Engineer: What surface does the binder cover on this target, a DUF4440 domain-containing protein from unclassified Flavobacteriaceae?
The target sequence is MTKTLIISLFFLFQNLIYTQDTISLIDKDQIRSVLKKQETDWNKGDIDSFMKGYLNSNDLVFNGSKGPFYGFKSVKERYKNTYPTKNEMGKLKFEILKISGITKYVAYLVGKYILIYPENKDSGFFTLTFVKLNNEWLILSDHTSKSNNYK
The starting minibinder, 75 residues long, is MSEEERRKIKKEIKELKQALVGLRALLRQLKRQLKDVEENDKDEEIIEHLKWQILVVERIISVFERKVEKLKKKL

Modelled complex:
């Protein structure tokens, strides 16, 4: 794991003194299903459907290698610009490492992505914050870093 | 609107307000930690991480405050 990912997990846990794991196994399964649907939609080449895992709000924040993007429209444009065709999209696989409740309505997820291409792979780690609104879990923030390893 | 629907809306408002109390306390704690690291440790990676956490918590608070206001309008 990179230094940045380790530091992120450490500070998040230390700053959650008010919370305990307050989400059910059903909540965790719903959160896992969001990522599984994103994986499926990405692998169909459907970025519009992939984006449905994110909260459609000006409060959405994505922070990746090109810096932060604010709001649903900006994040969607970032994905379409970075991955303009199915060839650039590759095949996406997610590995979920941890899901923890912050409150009944807020959850934290750590995961790994792998993008598979005919002759190489890209991978990295991400930290997601989910919010539950209208009985639905959606991504409010996404912090993604590319791995320095060739895995 | 039925009495059961009104009860569910009031319960959701109460639960969101309780979450907001905790999130606001977390936000204050993060801001104190940021100030401390900026003045004493000056580790840039930690500072940027704390700033990201503050931003995220502020965004959660904003989303929940708007949801509470929308729910109040239904009553």
């Amino acid at each position: 794991m990179t230094k940045t990912l380790i530091i992120s997990l450490f500070f998040l846990f230390q700053n959650l003194i008010y919370t305990q794991d307050t989400i059910s196994l059903i909540d965790k399964d719903q959160i896992r299903s969001v990522l599984k649907k994103q994986e499926t939609d990405w692998n169909k080449g459907d970025i519009d459907s992939f984006m449905k895992g994110y909260l459609n709000s000006n409060d959405l924040v994505f922070n990746g290698s090109k810096g932060p993007f604010y709001g649903f429209k900006s994040v969607k444009e970032r994905y379409k610009n970075t991955y303009p065709t199915k060839n650039e999209m590759g095949k996406l696989k997610f590995e979920i490492l941890k899901i923890s409740g912050i409150t009944k309505y807020v959850a934290y997820l750590v995961g790994k992505y792998i993008l598979i291409y005919p002759e190489n792979k890209d991978s990295g780690f991400f930290t997601l914050t989910f919010v539950k609104l209208n009985n639905e879990w959606l991504i409010l923030s996404d912090h993604t870093s590319k791995s320095n390893n060739y895995k | 609107m039925s009495e059961e629907e009104r009860r569910k809306i009031k319960k959701e408002i109460k639960e969101l307000k309780q979450a907001l109390v905790g999130l606001r306390a977390l936000l204050r704690q993060l801001k104190r930690q940021l100030k401390d690291v900026e003045e004493n440790d000056k580790d840039e990676e930690i500072i940027e991480h704390l700033k990201w956490q503050i931003l995220v918590v502020e965004r959660i608070i904003s989303v929940f405050e708007r949801k509470v206001e929308k729910l109040k309008k239904k009553l």

Analyst: Its two helices cover a largely hydrophobic patch of strands, the bordering loops and part of the target's N-terminal helix. All structures and outcomes here are model predictions, not experimental measurements.

Engineer: What does Asp41Val do in the binder's first helix?

Analyst: It is predicted to be deleterious. Neither side chain holds a lasting target contact, yet the binder shifts, and its Ser62 gains a hydrogen bond to target Asp59. The contacts do not explain the decline.

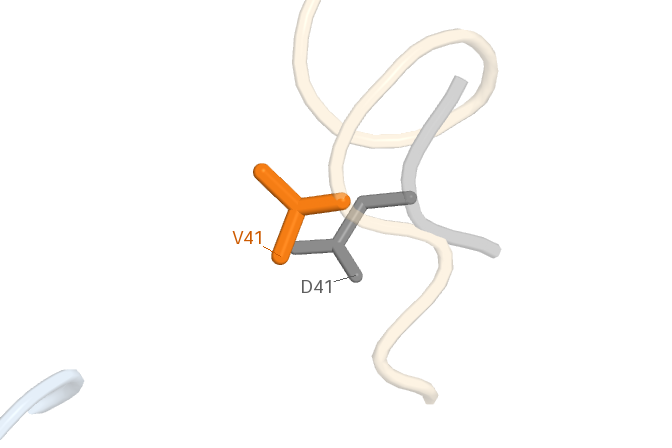
Asp41Val, with no target residue near enough to draw; close-ups show old side chains in gray, new ones in orange and target residues in blue. These views use one predicted model apiece and draw its polar contacts as dashes; only those that persist from model to model count as bonds in the text.

Engineer: And Leu50Ala with Gln53Phe, in the second helix?

Analyst: That variant comes out behind in the prediction. Ala50 meets target Phe11, which Leu50 does not, and Phe53 rests on target Leu12, which Gln53 only grazes. Binder Leu23 also reaches target Thr103. Added contact is evidently not enough, and neither substitution can be singled out.

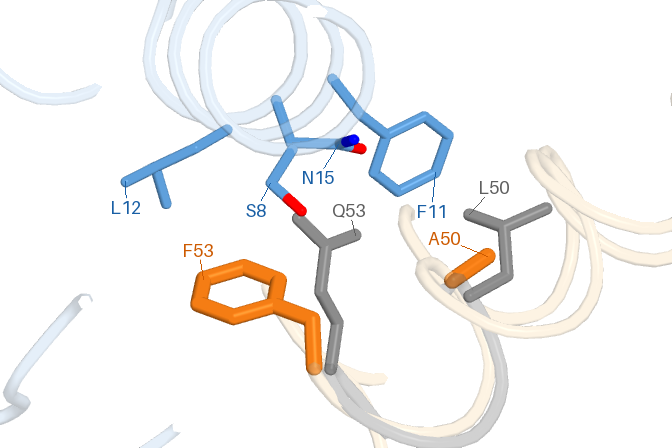
Leu50Ala and Gln53Phe near target Ser8, Phe11, Leu12 and Asn15.

Engineer: How does Leu55Met fare?

Analyst: It is predicted to be neutral. Leucine brushes target Val61 and Tyr70, while the longer methionine settles against Tyr70. Binder Trp52 loses contact with target Ser141, perhaps offsetting that gain.

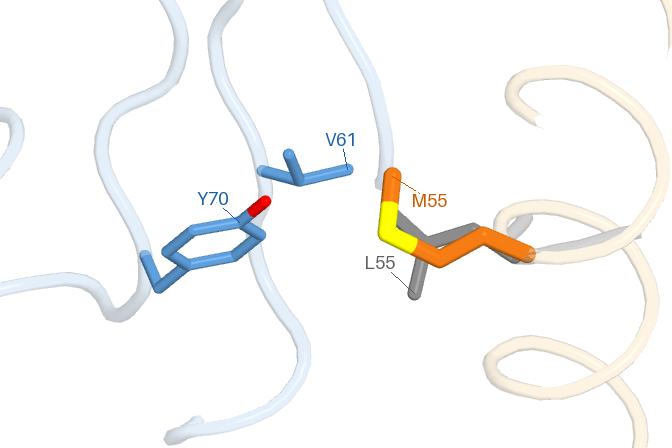
Leu55Met beside target Val61 and Tyr70.

Engineer: What about Trp52Val with Ser62Lys?

Analyst: The pair is predicted to weaken binding. Tryptophan spans target Val61, Asn63, Ser141 and His143, and valine holds none of them. Position 62 only skims target Asp59 either way. The binder shifts, and its Arg59 trades a hydrogen bond to the backbone of target Asn58 for a salt bridge with Asp59. Losing the broad ring is the likelier cause, though this variant does not isolate it.

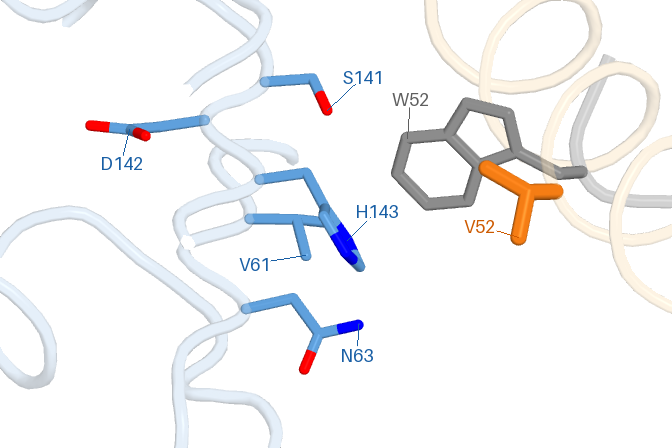
Trp52Val with target Val61, Asn63, Ser141, Asp142 and His143.

Engineer: Does Leu50Val change anything?

Analyst: It scores level with the parent sequence. Neither residue keeps a target contact, so trimming the side chain appears to cost little. The hydrogen bond from binder Ser62 to target Asp59 reappears, without evident benefit.

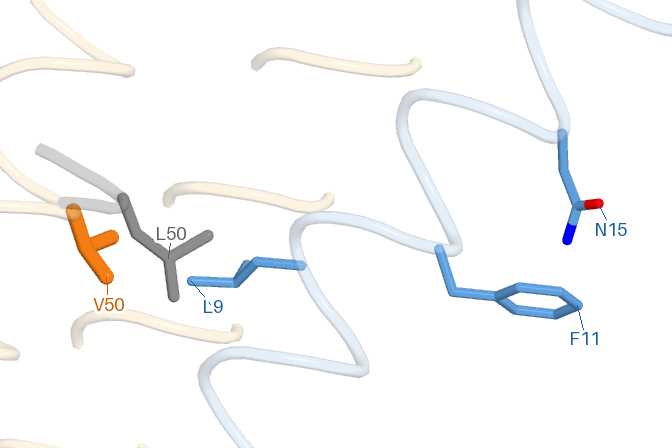
Leu50Val near target Leu9, Phe11 and Asn15.

Engineer: And Gln29Asn, in the first helix?

Analyst: The prediction is essentially unchanged. The shorter amide gives up a glancing contact with target Asn15, which probably contributes little.

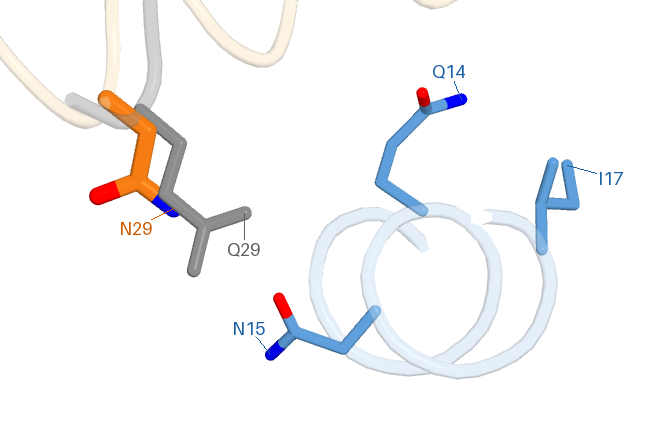
Gln29Asn near target Gln14, Asn15 and Ile17.

Engineer: What happens with Glu15Asp and Gln53Leu together?

Analyst: They score below the parent sequence. In the first helix, Asp15 keeps the salt bridge to target Lys104 and the packing against Tyr105, but loses glutamate's hydrogen bond to that tyrosine, plausibly through shorter reach. Leu53 loses glutamine's light contacts with the target's helix, and binder Lys11 comes close to the like-charged Lys104. Either substitution could be responsible.

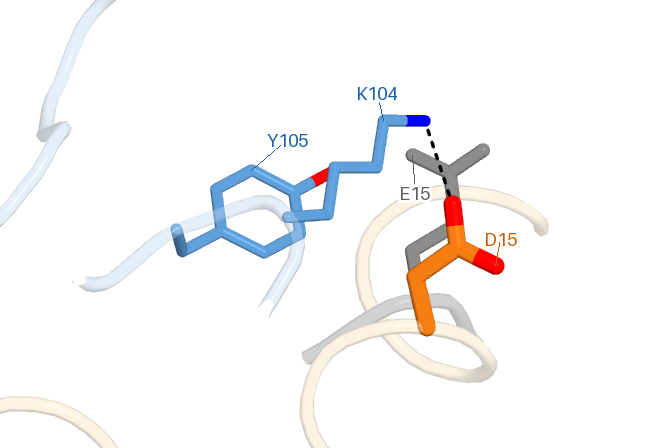
Glu15Asp beside target Lys104 and Tyr105.

Engineer: What does Glu45Asp do, in the second helix?

Analyst: This one is predicted to be neutral. It keeps the charge and drops only a faint contact with target Thr4, suggesting that length matters little here.

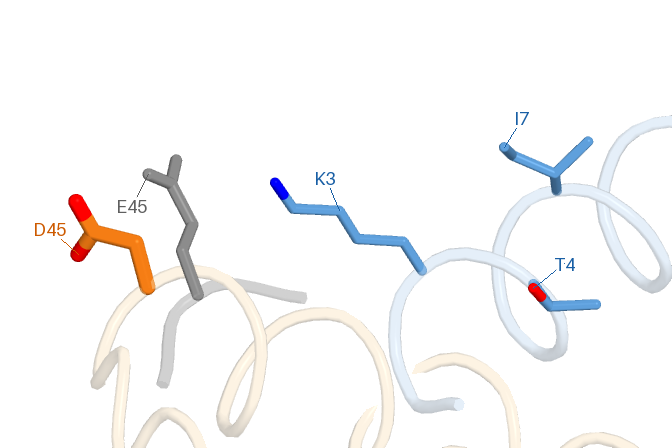
Glu45Asp near target Lys3, Thr4 and Ile7.

Engineer: How about Phe64Gln, further along that helix?

Analyst: It is predicted to weaken binding. Phenylalanine lies against target Tyr105, Val106, Val131 and Leu133. Glutamine merely grazes Thr103, Tyr105 and Val106, and the binder moves. A polar amide probably suits this greasy patch poorly.

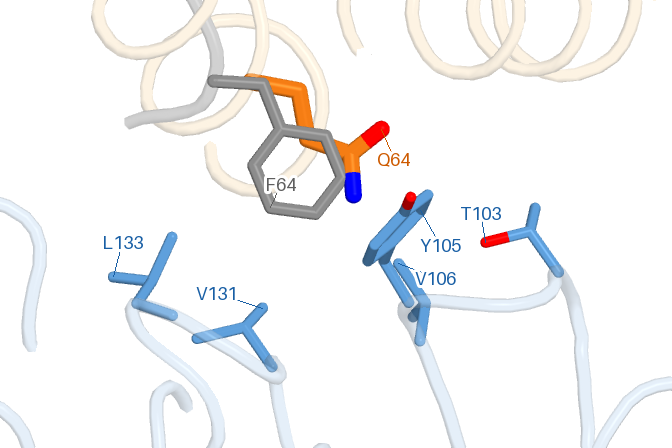
Phe64Gln with target Thr103, Tyr105, Val106, Val131 and Leu133.

Engineer: And Trp52Thr?

Analyst: It comes out far behind in the prediction, and the binder no longer has a reliable placement. With the earlier valine variant, this suggests that a small branched side chain cannot replace the ring's coverage of the target strands from Val61 across to His143.

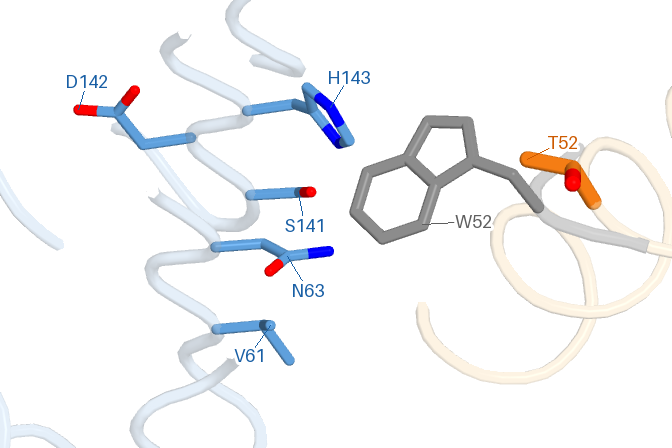
Trp52Thr with target Val61, Asn63, Ser141, Asp142 and His143.

Engineer: What does Ile60Leu bring?

Analyst: It scores about the same as the parent sequence. Leucine keeps isoleucine's packing against target Val106, Thr129 and Leu140, but loses Val131. The exact shape of this side chain seems unimportant.

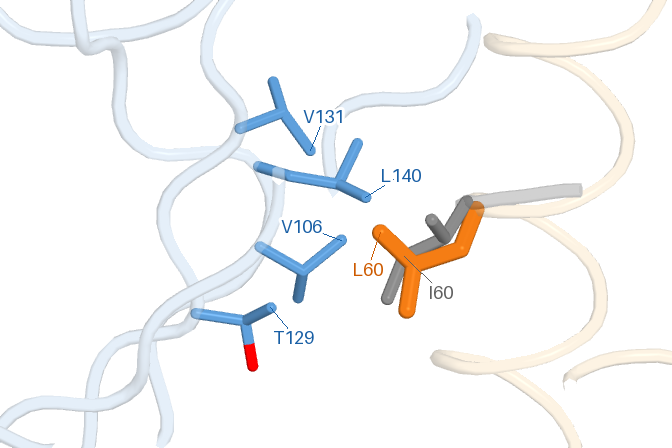
Ile60Leu among target Val106, Thr129, Val131 and Leu140.

Engineer: What about Val56Leu with Phe64Ser?

Analyst: That is predicted to be strongly deleterious, leaving no trustworthy bound arrangement. Val56 normally sits against target Thr129 and Ser141, where leucine might crowd, while serine removes the hydrophobic bulk at 64. The latter echoes Phe64Gln, but the two effects cannot be separated.

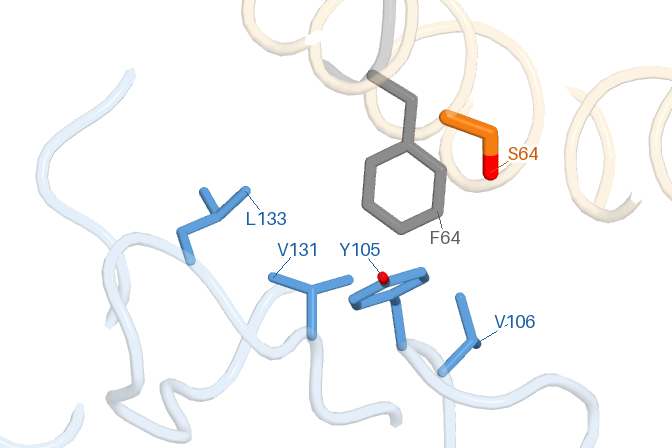
Phe64Ser with target Tyr105, Val106, Val131 and Leu133.

Engineer: How does Ala19Ser do, in the first helix?

Analyst: It is predicted to strengthen binding greatly. Alanine simply rests against target Thr103, whereas serine keeps that packing and adds a hydrogen bond to it. The likely advantage is a polar partner for the threonine at little extra bulk. This variant becomes the parent sequence.

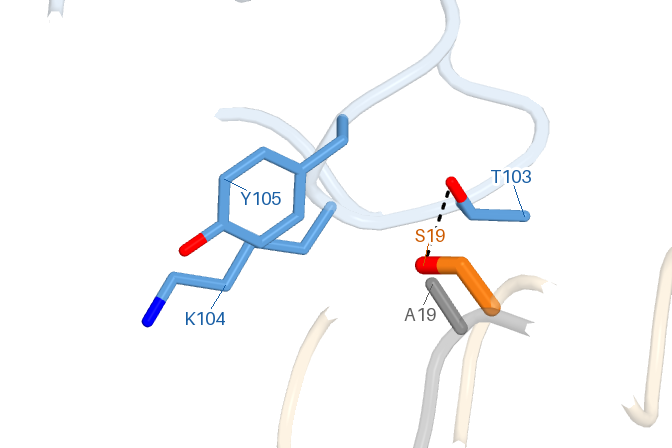
Ala19Ser beside target Thr103, Lys104 and Tyr105.

Engineer: And Lys67Tyr, late in the second helix?

Analyst: It comes out ahead in the prediction. Lysine lies along target Leu133 and hydrogen-bonds to Asn134. Tyrosine keeps the Leu133 contact and bonds to the backbone of Asn134, while binder Glu12 gains contact with target Tyr105. A rigid ring with a polar tip may fit this loop edge better than a flexible chain. Tyr67 joins Ser19 in the parent sequence.

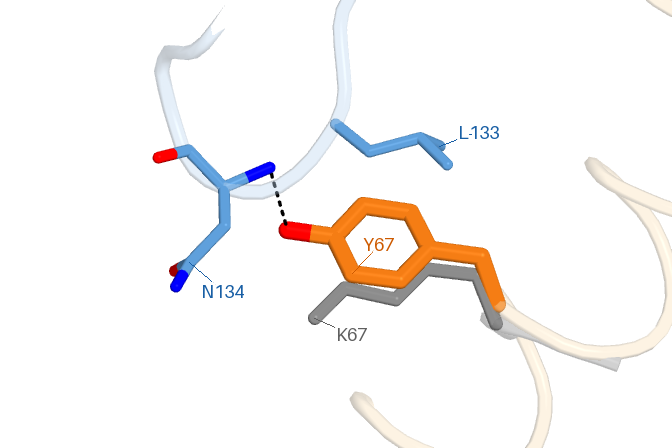
Lys67Tyr beside target Leu133 and Asn134.

Engineer: What does Lys51Arg do in that helix?

Analyst: It is predicted to be neutral. The charge is conserved, and neither side chain engages the target steadily.

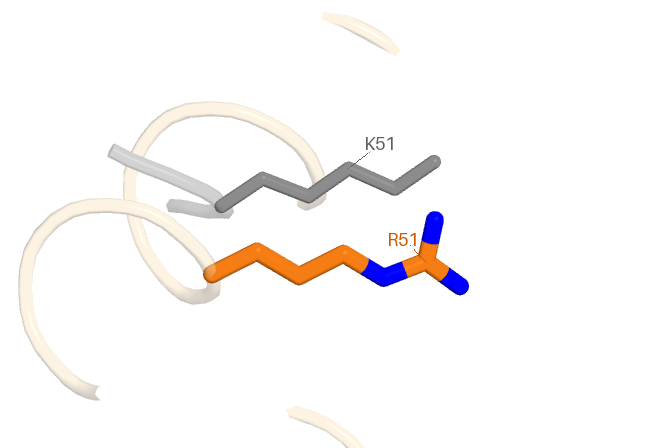
Lys51Arg, with no target residue near enough to draw.

Engineer: What about Ile60Ala with Phe64Leu?

Analyst: Together they are predicted to be beneficial, and both are carried forward. Ala60 only brushes target Val106 and Leu140, and Leu64 retains just Tyr105 of phenylalanine's partners, while binder Arg59 gains packing against target Leu140. Smaller nonpolar side chains may let the helix seat better, but the contacts do not establish that, and neither substitution earns the credit alone.

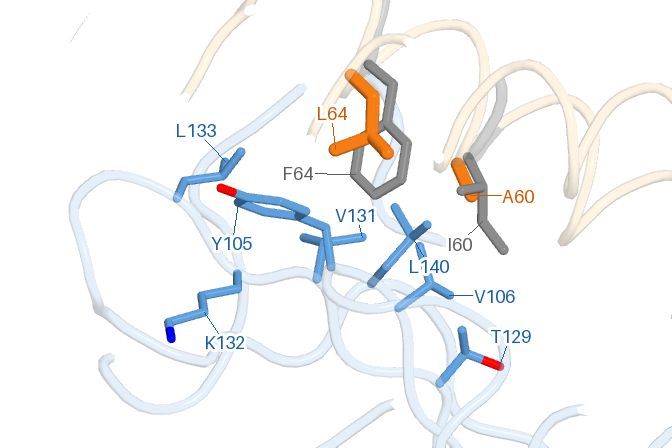
Ile60Ala and Phe64Leu with target Tyr105, Val106, Thr129, Val131, Lys132, Leu133 and Leu140.

Engineer: And Arg66Glu?

Analyst: It scores on a par with the parent sequence, so Arg66 stays. A salt bridge with target Asp59 gives way to neighbouring like charges, while binder Ser62 gains its hydrogen bond to that aspartate. That bond may compensate, or the salt bridge may be worth little.

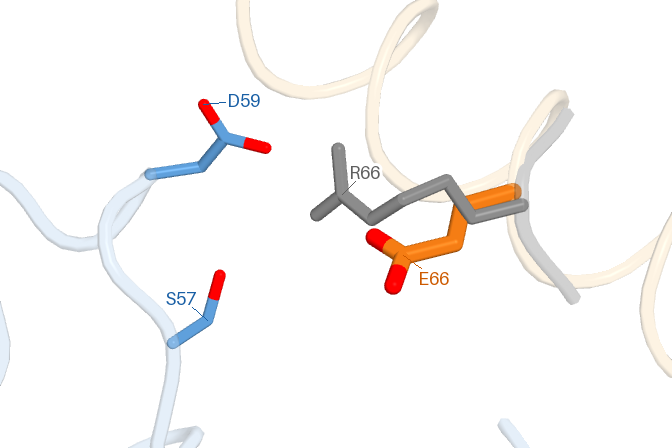
Arg66Glu near target Ser57 and Asp59.

Engineer: Which design is best overall?

Analyst: The one carrying Ala19Ser, Ile60Ala, Phe64Leu and Lys67Tyr. It scores far above the start, with a confidently predicted interface.
Its sequence is MSEEERRKIKKEIKELKQSLVGLRALLRQLKRQLKDVEENDKDEEIIEHLKWQILVVERAISVLERYVEKLKKKL

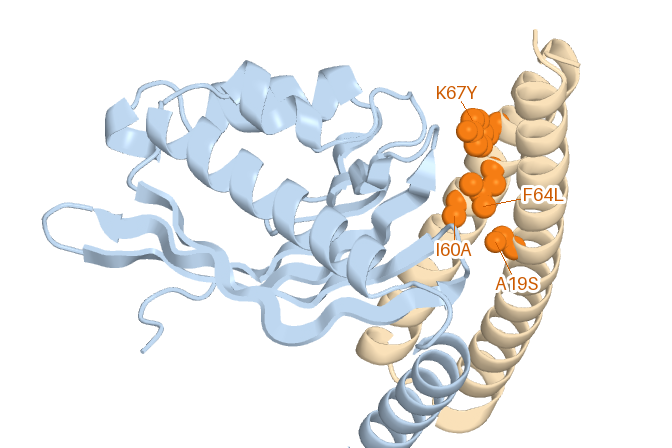
The final complex, with the target in pale blue, the binder in pale orange and side chains that differ from the start as orange spheres.

Engineer: So what does this target want from a binder?

Analyst: The predictions favor a broad aromatic at binder position 52, where tryptophan covers the target strands, and a small hydrogen-bonding residue at 19, facing target Thr103. They favor tyrosine at 67 against target Leu133 and Asn134, and nonpolar residues at 60 and 64, where alanine with leucine outdoes the bulkier pair.

The best design also keeps Glu15 against target Lys104 and Tyr105, Val56 against Thr129 and Ser141, Arg59 on the Asn58 and Asp59 loop, and Val63 against Leu55 and Leu133, though none is varied alone. Conservative changes at binder positions 29, 45, 50, 51 and 55 matter little. The predictions argue against shrinking Trp52, putting a polar side chain at 64, or assuming that more contact means a better design.